Engineer: The target is a bacterial nucleotidyltransferase family protein, possibly a single domain of it.

Target sequence: MIKRVLIVSALLAPKSLSQLTLMDWDVLIRQGRRANLLARLAHLLIQNDDIDAVPSAPRFHLTSALRMVERQDVAMRWEVACILKSLANVGMQITLLKGAAYVMAGLPTAFGRTFSDVISSCRRASLLKLKAS

Starting antibody Fv, with heavy (HC) and light (LC) chains each numbered sequentially: VH: DVQLQESGPSLVKPSQTLSLTCSVTGDYIYSRSRSWIRKFPGNRLEYMGYVTSDGNTYYNPSLKSRISITRDTSKNQYYLDLNSVTTEDTATYYCANRTLIYWGQGTLVTVSA VL: DIVLTQSPATLSVTPGNSVSLSCRASQSINYDLHWYQQKSHESPRLLIKYADILNSGIPSRFSGSGSGTDFTLSINSVETEDFGMYFCQQSYDHPKTFGGGTKLEIK

Folding the sequences together gives this model.
């Protein structure tokens, strides 16, 4: 019998994690990493007050994944703030898309290069701020 | 909105049992593990123990023979009992969830003859 | 028990300046280090979880860093509302333990 998809079971019923063996945890962590769901599981376990019940080794993988996603979110927030500040006196409208892509509204194509330069500069500055932490 | 509130006596005599209640609103008591923490004069904090959603307990070894944490789901409350207190048990007592995200306001308990 | 040693015991700072508070663990605790603020007559307030994750609703002037045994809480441009006690707390192993605290006071 093929083993259940443990990462899916964990996300649907996190209280059941107290019954997992260390071998089960190894499978769950591998499935979660491959599916890019470790940070989501970590967030859920913290919200439900279950994270402290996870053994230290799998807990490290969960919290490391969460920290990485949170650092990416911080960098993106700094980048958005930087772009908005740099463009504040131009009156542009900016829409955030998936994958941190941006769309300008109501501007000629010639502004696309200037906008790209602002994004690149702000992205570099956000990465430097993230490294300093 | 989760809120925790400690209640109980503010003065307890040595050798007696200190008994405190934590009332929980905005959350079902079984949804989280429930803990007690105390802060001594001089700002030293001590994690006392917890009870899990399914009723299992953990007690700090420094208190293991004296501490009991119980709960009453019908009242949405959980309790701290600390036996055989001394003046060294004088502290502000807090209830909180196990990961220490939600805290009560704290209640000062003085142990004095 | 895992001992957390906070330094300095007291920091005097003028509002607008930046400060850093140190927490050192007696053994490696990975990233399982959390920072709390406690003002007079209030309960502790979680600021930073897992070394460097800002808790929801906490101002961005707070940040954390470190791993293993050495951890830092940084406050950029201290505001008057930031004065009070700061505690680190580890959740790596039982029992959970706290540092002795750093008092942040107005200069």

Analyst: All structures and effects on binding here are computed predictions, with no experimental measurement behind them.

Engineer: What does HC S53→K + LC D32→E do?

Analyst: The modelled interaction gets stronger, and this mutant becomes the current lead. In CDR-H2, serine only grazes target K15, whereas the long, positive lysine forms a salt bridge with target D50 and a hydrogen bond to the backbone of target N48. In CDR-L1, glutamate keeps the salt bridge to target R59 and also rests against that side chain. Extra reach plausibly helps at both sites, but their contributions can't be separated.

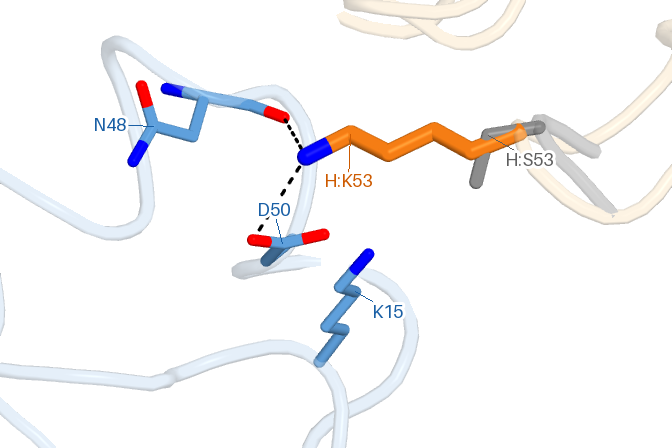
HC S53→K near target K15, N48 and D50, with the old side chain gray, the new one orange and target residues blue. Each close-up shows one of several predicted models, with close polar atoms joined by dashes; the description keeps to bonds found in a majority of the models.

Engineer: Building on that, how about LC I53→T + LC Y92→F?

Analyst: Predicted affinity is lower. The CDR-L2 isoleucine lies against target L66, R67 and E70, while the smaller, polar threonine reaches only E70. Phenylalanine in CDR-L3 preserves the backbone hydrogen bond to target R59, so lost nonpolar contact at LC 53 is the likelier cause.

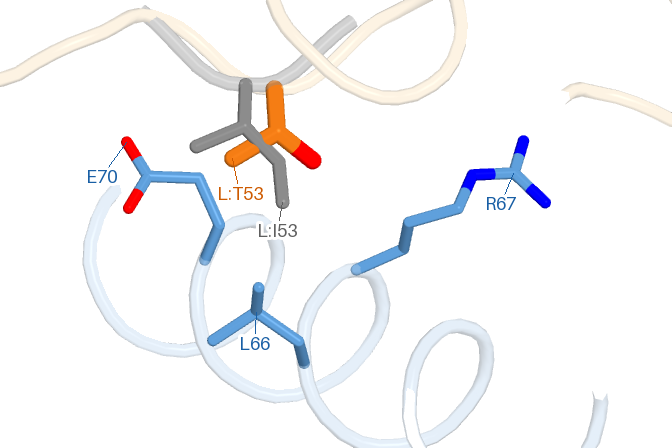
LC I53→T with target L66, R67 and E70.

Engineer: And LC S91→N + LC Y92→W?

Analyst: That pair is predicted to be deleterious. Asparagine, like serine, only skims target D52 and R59. Tryptophan loses the backbone hydrogen bond to R59 and merely brushes that residue and target S56. Since phenylalanine keeps the bond, the bulkier ring or the neighboring asparagine may be shifting CDR-L3.

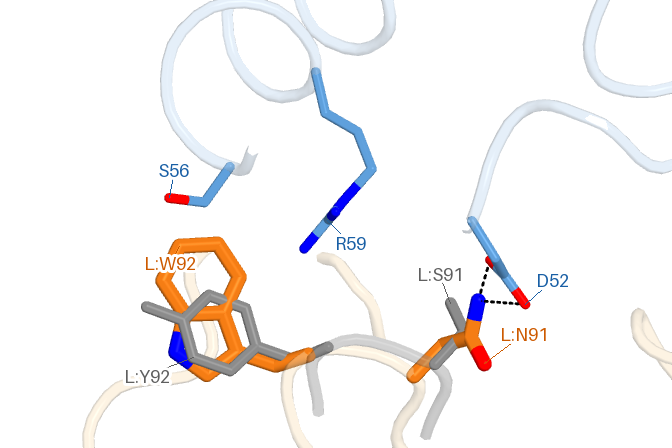
LC Y92→W + LC S91→N with target D52, S56 and R59.

Engineer: What happens with HC S33→R + LC D52→Q?

Analyst: The modelled interaction gets weaker. LC D52 forms salt bridges with target R67 and R71, while uncharged glutamine only touches and hydrogen-bonds to R67.

The new CDR-H1 arginine gains a salt bridge to target D50, where serine just grazes target D49, but its neighbors suffer. HC R32 loses its contacts with target Q47 and D49 and sits near the similarly charged target K15, and HC K53 loses its bond to target N48. Either mutation could be responsible.

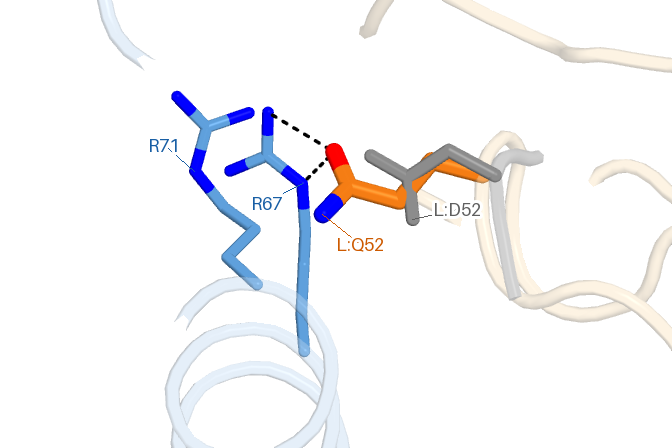
LC D52→Q with target R67 and R71.

Engineer: What comes of HC R98→H + LC Y50→Q?

Analyst: Predicted affinity is far lower, and the mutant can't be placed reliably on the target, so its contacts are unknown. In the current lead, R98 in CDR-H3 forms a salt bridge with target D52. Y50 in CDR-L2 lies against target I46, T63 and R67, with a backbone hydrogen bond to R67. Histidine is shorter than arginine and mostly uncharged, and glutamine lacks a broad ring, so the pair may remove important anchors together.

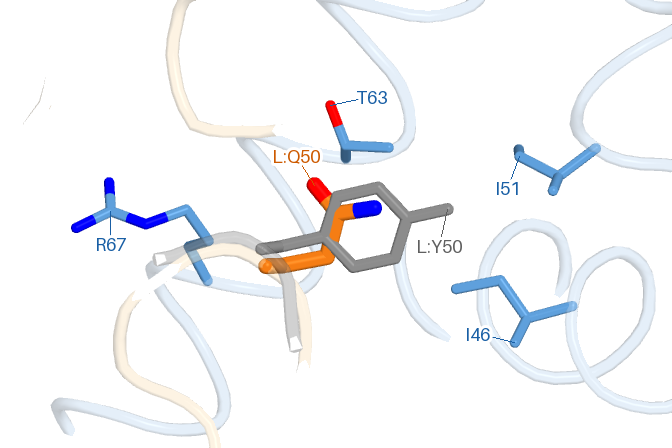
LC Y50→Q with target I46, I51, T63 and R67.

Engineer: How does LC D52→T + LC S91→L fare?

Analyst: It weakens the modelled interaction. Threonine gives up the salt bridges to target R67 and R71, leaving only a faint touch on R67. LC Y50 also loses hold of R67, though LC Y31 gains a hydrogen bond to it. Leucine makes no lasting contact where serine had marginal ones. Both uncharged replacements for LC D52 appear in weaker mutants, suggesting that these arginines favor an acidic partner, although neither mutation is seen alone.

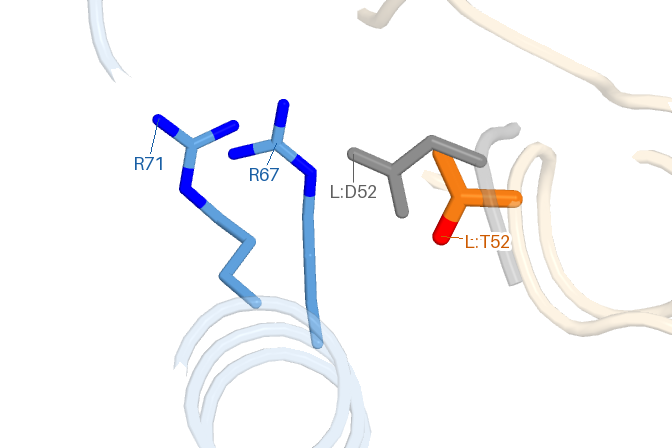
LC D52→T with target R67 and R71.

Engineer: What about HC R98→Y + LC K96→R?

Analyst: This combination is predicted to be deleterious. Tyrosine sits against target D49 and D52, but replaces the salt bridge to D52 with a hydrogen bond. The CDR-L3 arginine keeps lysine's salt bridge to the same aspartate. HC Y50 and LC H94 gain hydrogen bonds to it too, while HC T99 fits less closely against D49. My inference is that neutral hydrogen bonds don't make up for the positive charge at HC 98, though the LC mutation may contribute.

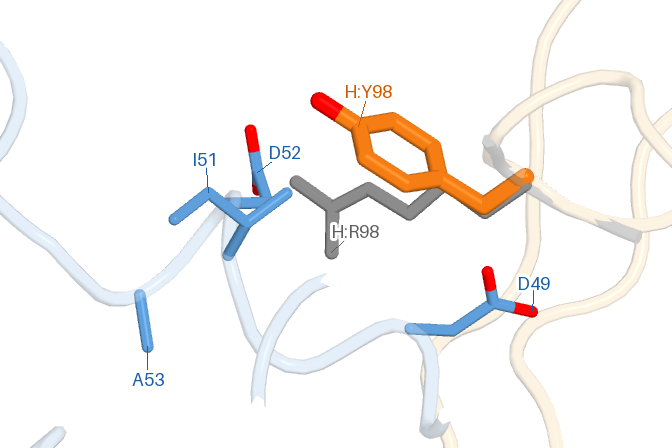
HC R98→Y with target D49, I51, D52 and A53.

Engineer: And HC I101→N + LC I53→L?

Analyst: Predicted affinity falls below the current lead's, and the contacts don't really explain why. Leucine still meets target L66, R67 and E70, and asparagine in CDR-H3 loses only a glancing contact with target I46. Isoleucine's shape may matter at LC 53, or HC I101 may support its own loop.

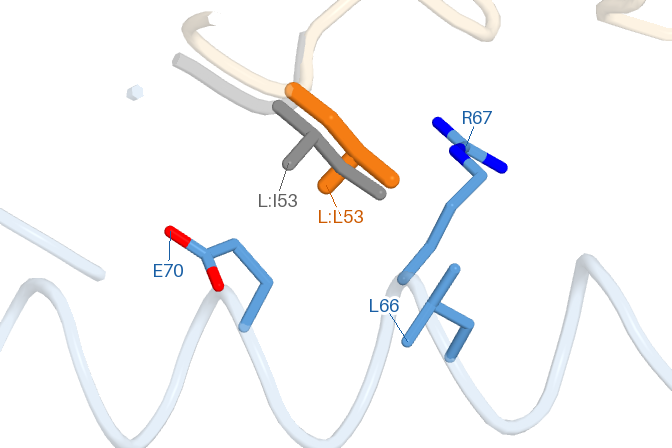
LC I53→L with target L66, R67 and E70.

Engineer: What is the effect of LC Y31→N + LC A51→V?

Analyst: It is predicted to be beneficial, so both mutations join the current lead. The CDR-L1 tyrosine has extensive contacts with target F60, T63, S64 and R67. The compact asparagine retains hydrogen bonds to T63 and S64 and contact with F60 and R67, but gives up the backbone bonds and some packing. In CDR-L2, valine reaches R67, where alanine has no stable contact.

That added nonpolar surface may help, or asparagine may fit more easily, but neither is isolated. The gain comes despite LC E32 now lying near the similarly charged target D52.

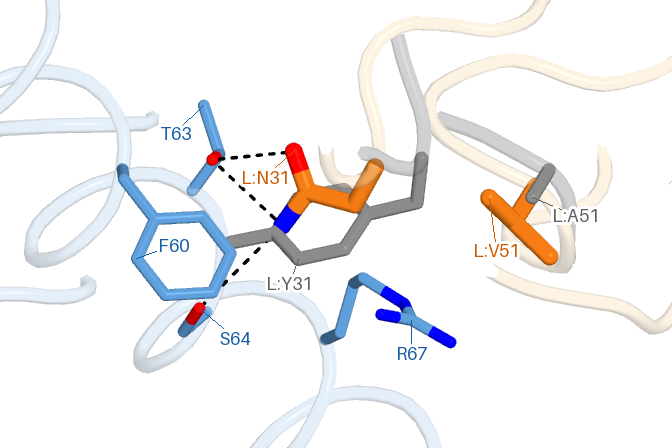
LC Y31→N + LC A51→V with target F60, T63, S64 and R67.

Engineer: From that lead, what does HC Y28→S + HC Y30→T give?

Analyst: Predicted affinity is about the same, and the current lead stays. Neither CDR-H1 position engages the target consistently before or after, which probably explains why the rings can go at little cost.

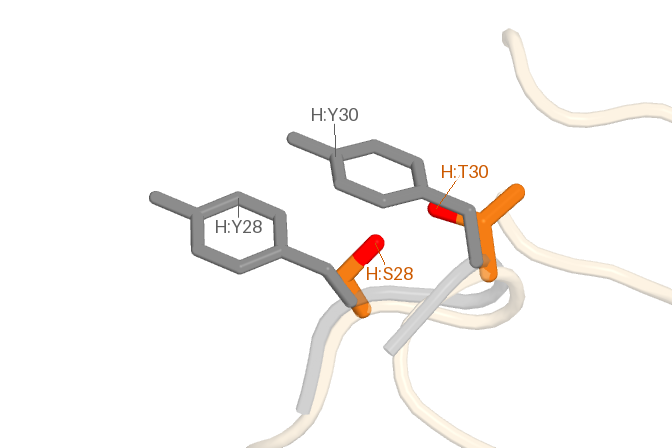
HC Y28→S + HC Y30→T, with no target residue close enough to be drawn.

Engineer: How about HC S33→N + HC R34→W?

Analyst: The pair is predicted to be neutral and isn't carried forward. Asparagine turns serine's passing contact with target D49 into hydrogen bonding through the backbone, and HC R98 gains a backbone bond to D49 as well. HC 34 stays out of steady contact as either residue.

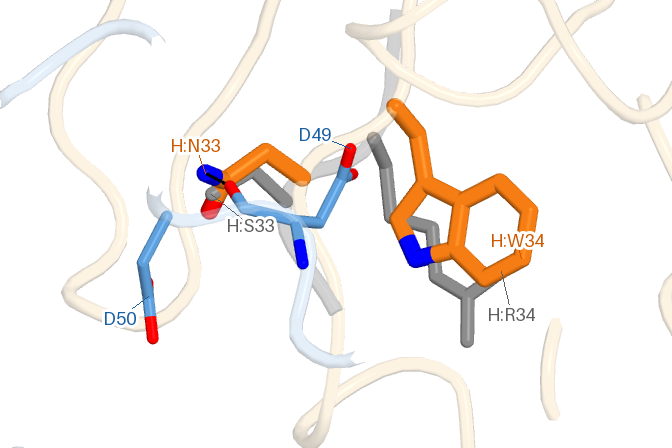
HC S33→N + HC R34→W with target D49 and D50.

Engineer: And HC Y30→T + HC S33→N?

Analyst: The modelled interaction is essentially unchanged, so the lead holds. Asparagine makes the same bonds to target D49, and HC 30 remains uninvolved. D49 already has hydrogen bonds from HC N97 and T99, so further ones may barely repay the cost of displacing water.

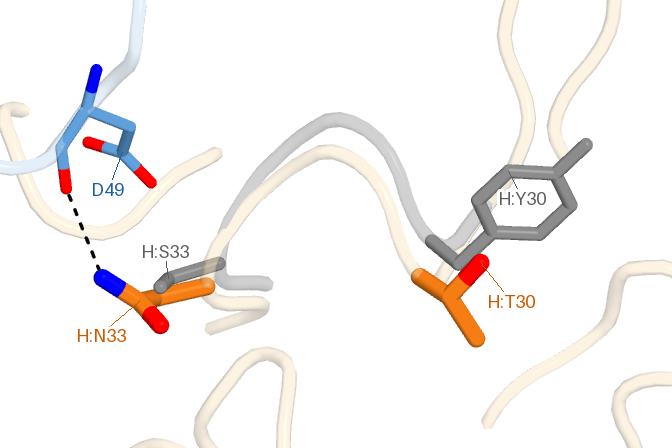
HC S33→N + HC Y30→T with target D49.

Engineer: What does HC S33→N + HC Y58→G do?

Analyst: It leaves predicted affinity about level, and the lead is kept. HC N33 and R98 gain backbone bonds to target D49, and LC E32 is no longer close to target D52. HC 58, in CDR-H2, has no persistent contact either way. Across its different partners, HC S33→N adds hydrogen bonds without an evident predicted benefit.

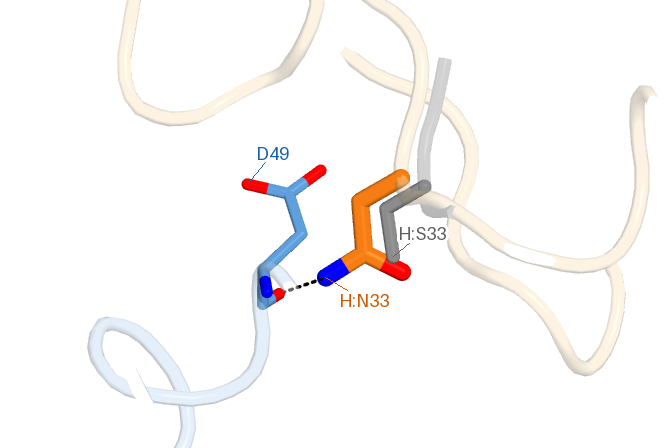
HC S33→N with target D49.

Engineer: What about LC I29→V + LC D93→E?

Analyst: This mutant is predicted to be neutral and isn't adopted. These are conservative swaps in CDR-L1 and CDR-L3, and neither the old nor the new residues hold any regular contact with the target.

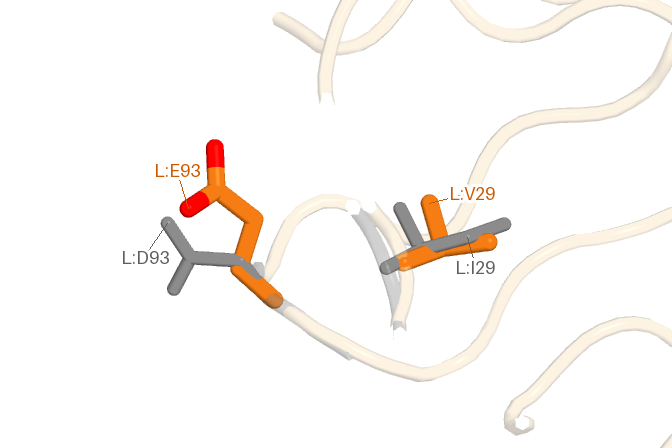
LC I29→V + LC D93→E, with no target residue close enough to be drawn.

Engineer: Which design comes out best overall?

Analyst: The one carrying HC S53→K + LC D32→E + LC Y31→N + LC A51→V. Its predicted affinity is far higher than the starting design's, with moderate confidence in the modelled interface.

Final sequence: VH: DVQLQESGPSLVKPSQTLSLTCSVTGDYIYSRSRSWIRKFPGNRLEYMGYVTKDGNTYYNPSLKSRISITRDTSKNQYYLDLNSVTTEDTATYYCANRTLIYWGQGTLVTVSA VL: DIVLTQSPATLSVTPGNSVSLSCRASQSINNELHWYQQKSHESPRLLIKYVDILNSGIPSRFSGSGSGTDFTLSINSVETEDFGMYFCQQSYDHPKTFGGGTKLEIK

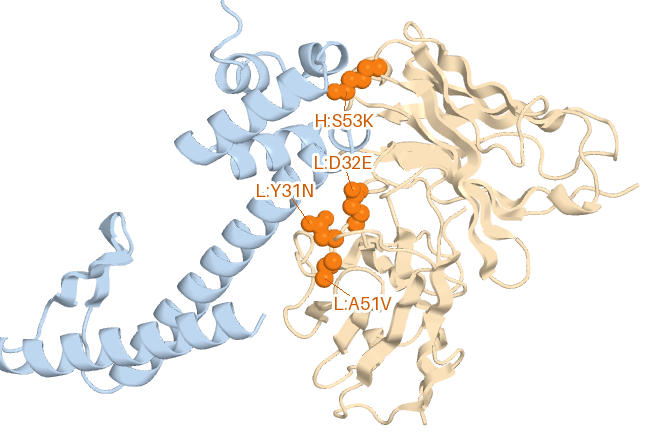
The whole final complex, with the target pale blue, the binder pale orange and side chains that differ from the start as orange spheres.

Engineer: So what does this target want from a binder?

Analyst: The predictions favor matching charges across a mostly helical site. Its acidic side suits long, positive side chains: HC K53 for target D50, and HC R98 and LC K96 for target D52. HC R32, N97 and T99 surround target D49, with the last two supplying its hydrogen bonds. The basic side suits acids: LC E32 for target R59, and LC D52 for target R67 and R71.

Around target F60 through E70, the favored arrangement is an aromatic LC Y50, branched nonpolar LC V51 and I53, and a compact, polar LC N31 bonding to target T63 and S64. LC Y92 adds a backbone bond to target R59.

Because the mutations come in pairs, blame at any single position is tentative. Still, the predictions argue against removing the charge at HC 98 or LC 52, replacing LC Y50 or I53, enlarging LC 91 and 92, or crowding an arginine into HC 33. Extra hydrogen bonds to target D49 and swaps away from the interface bring little predicted gain.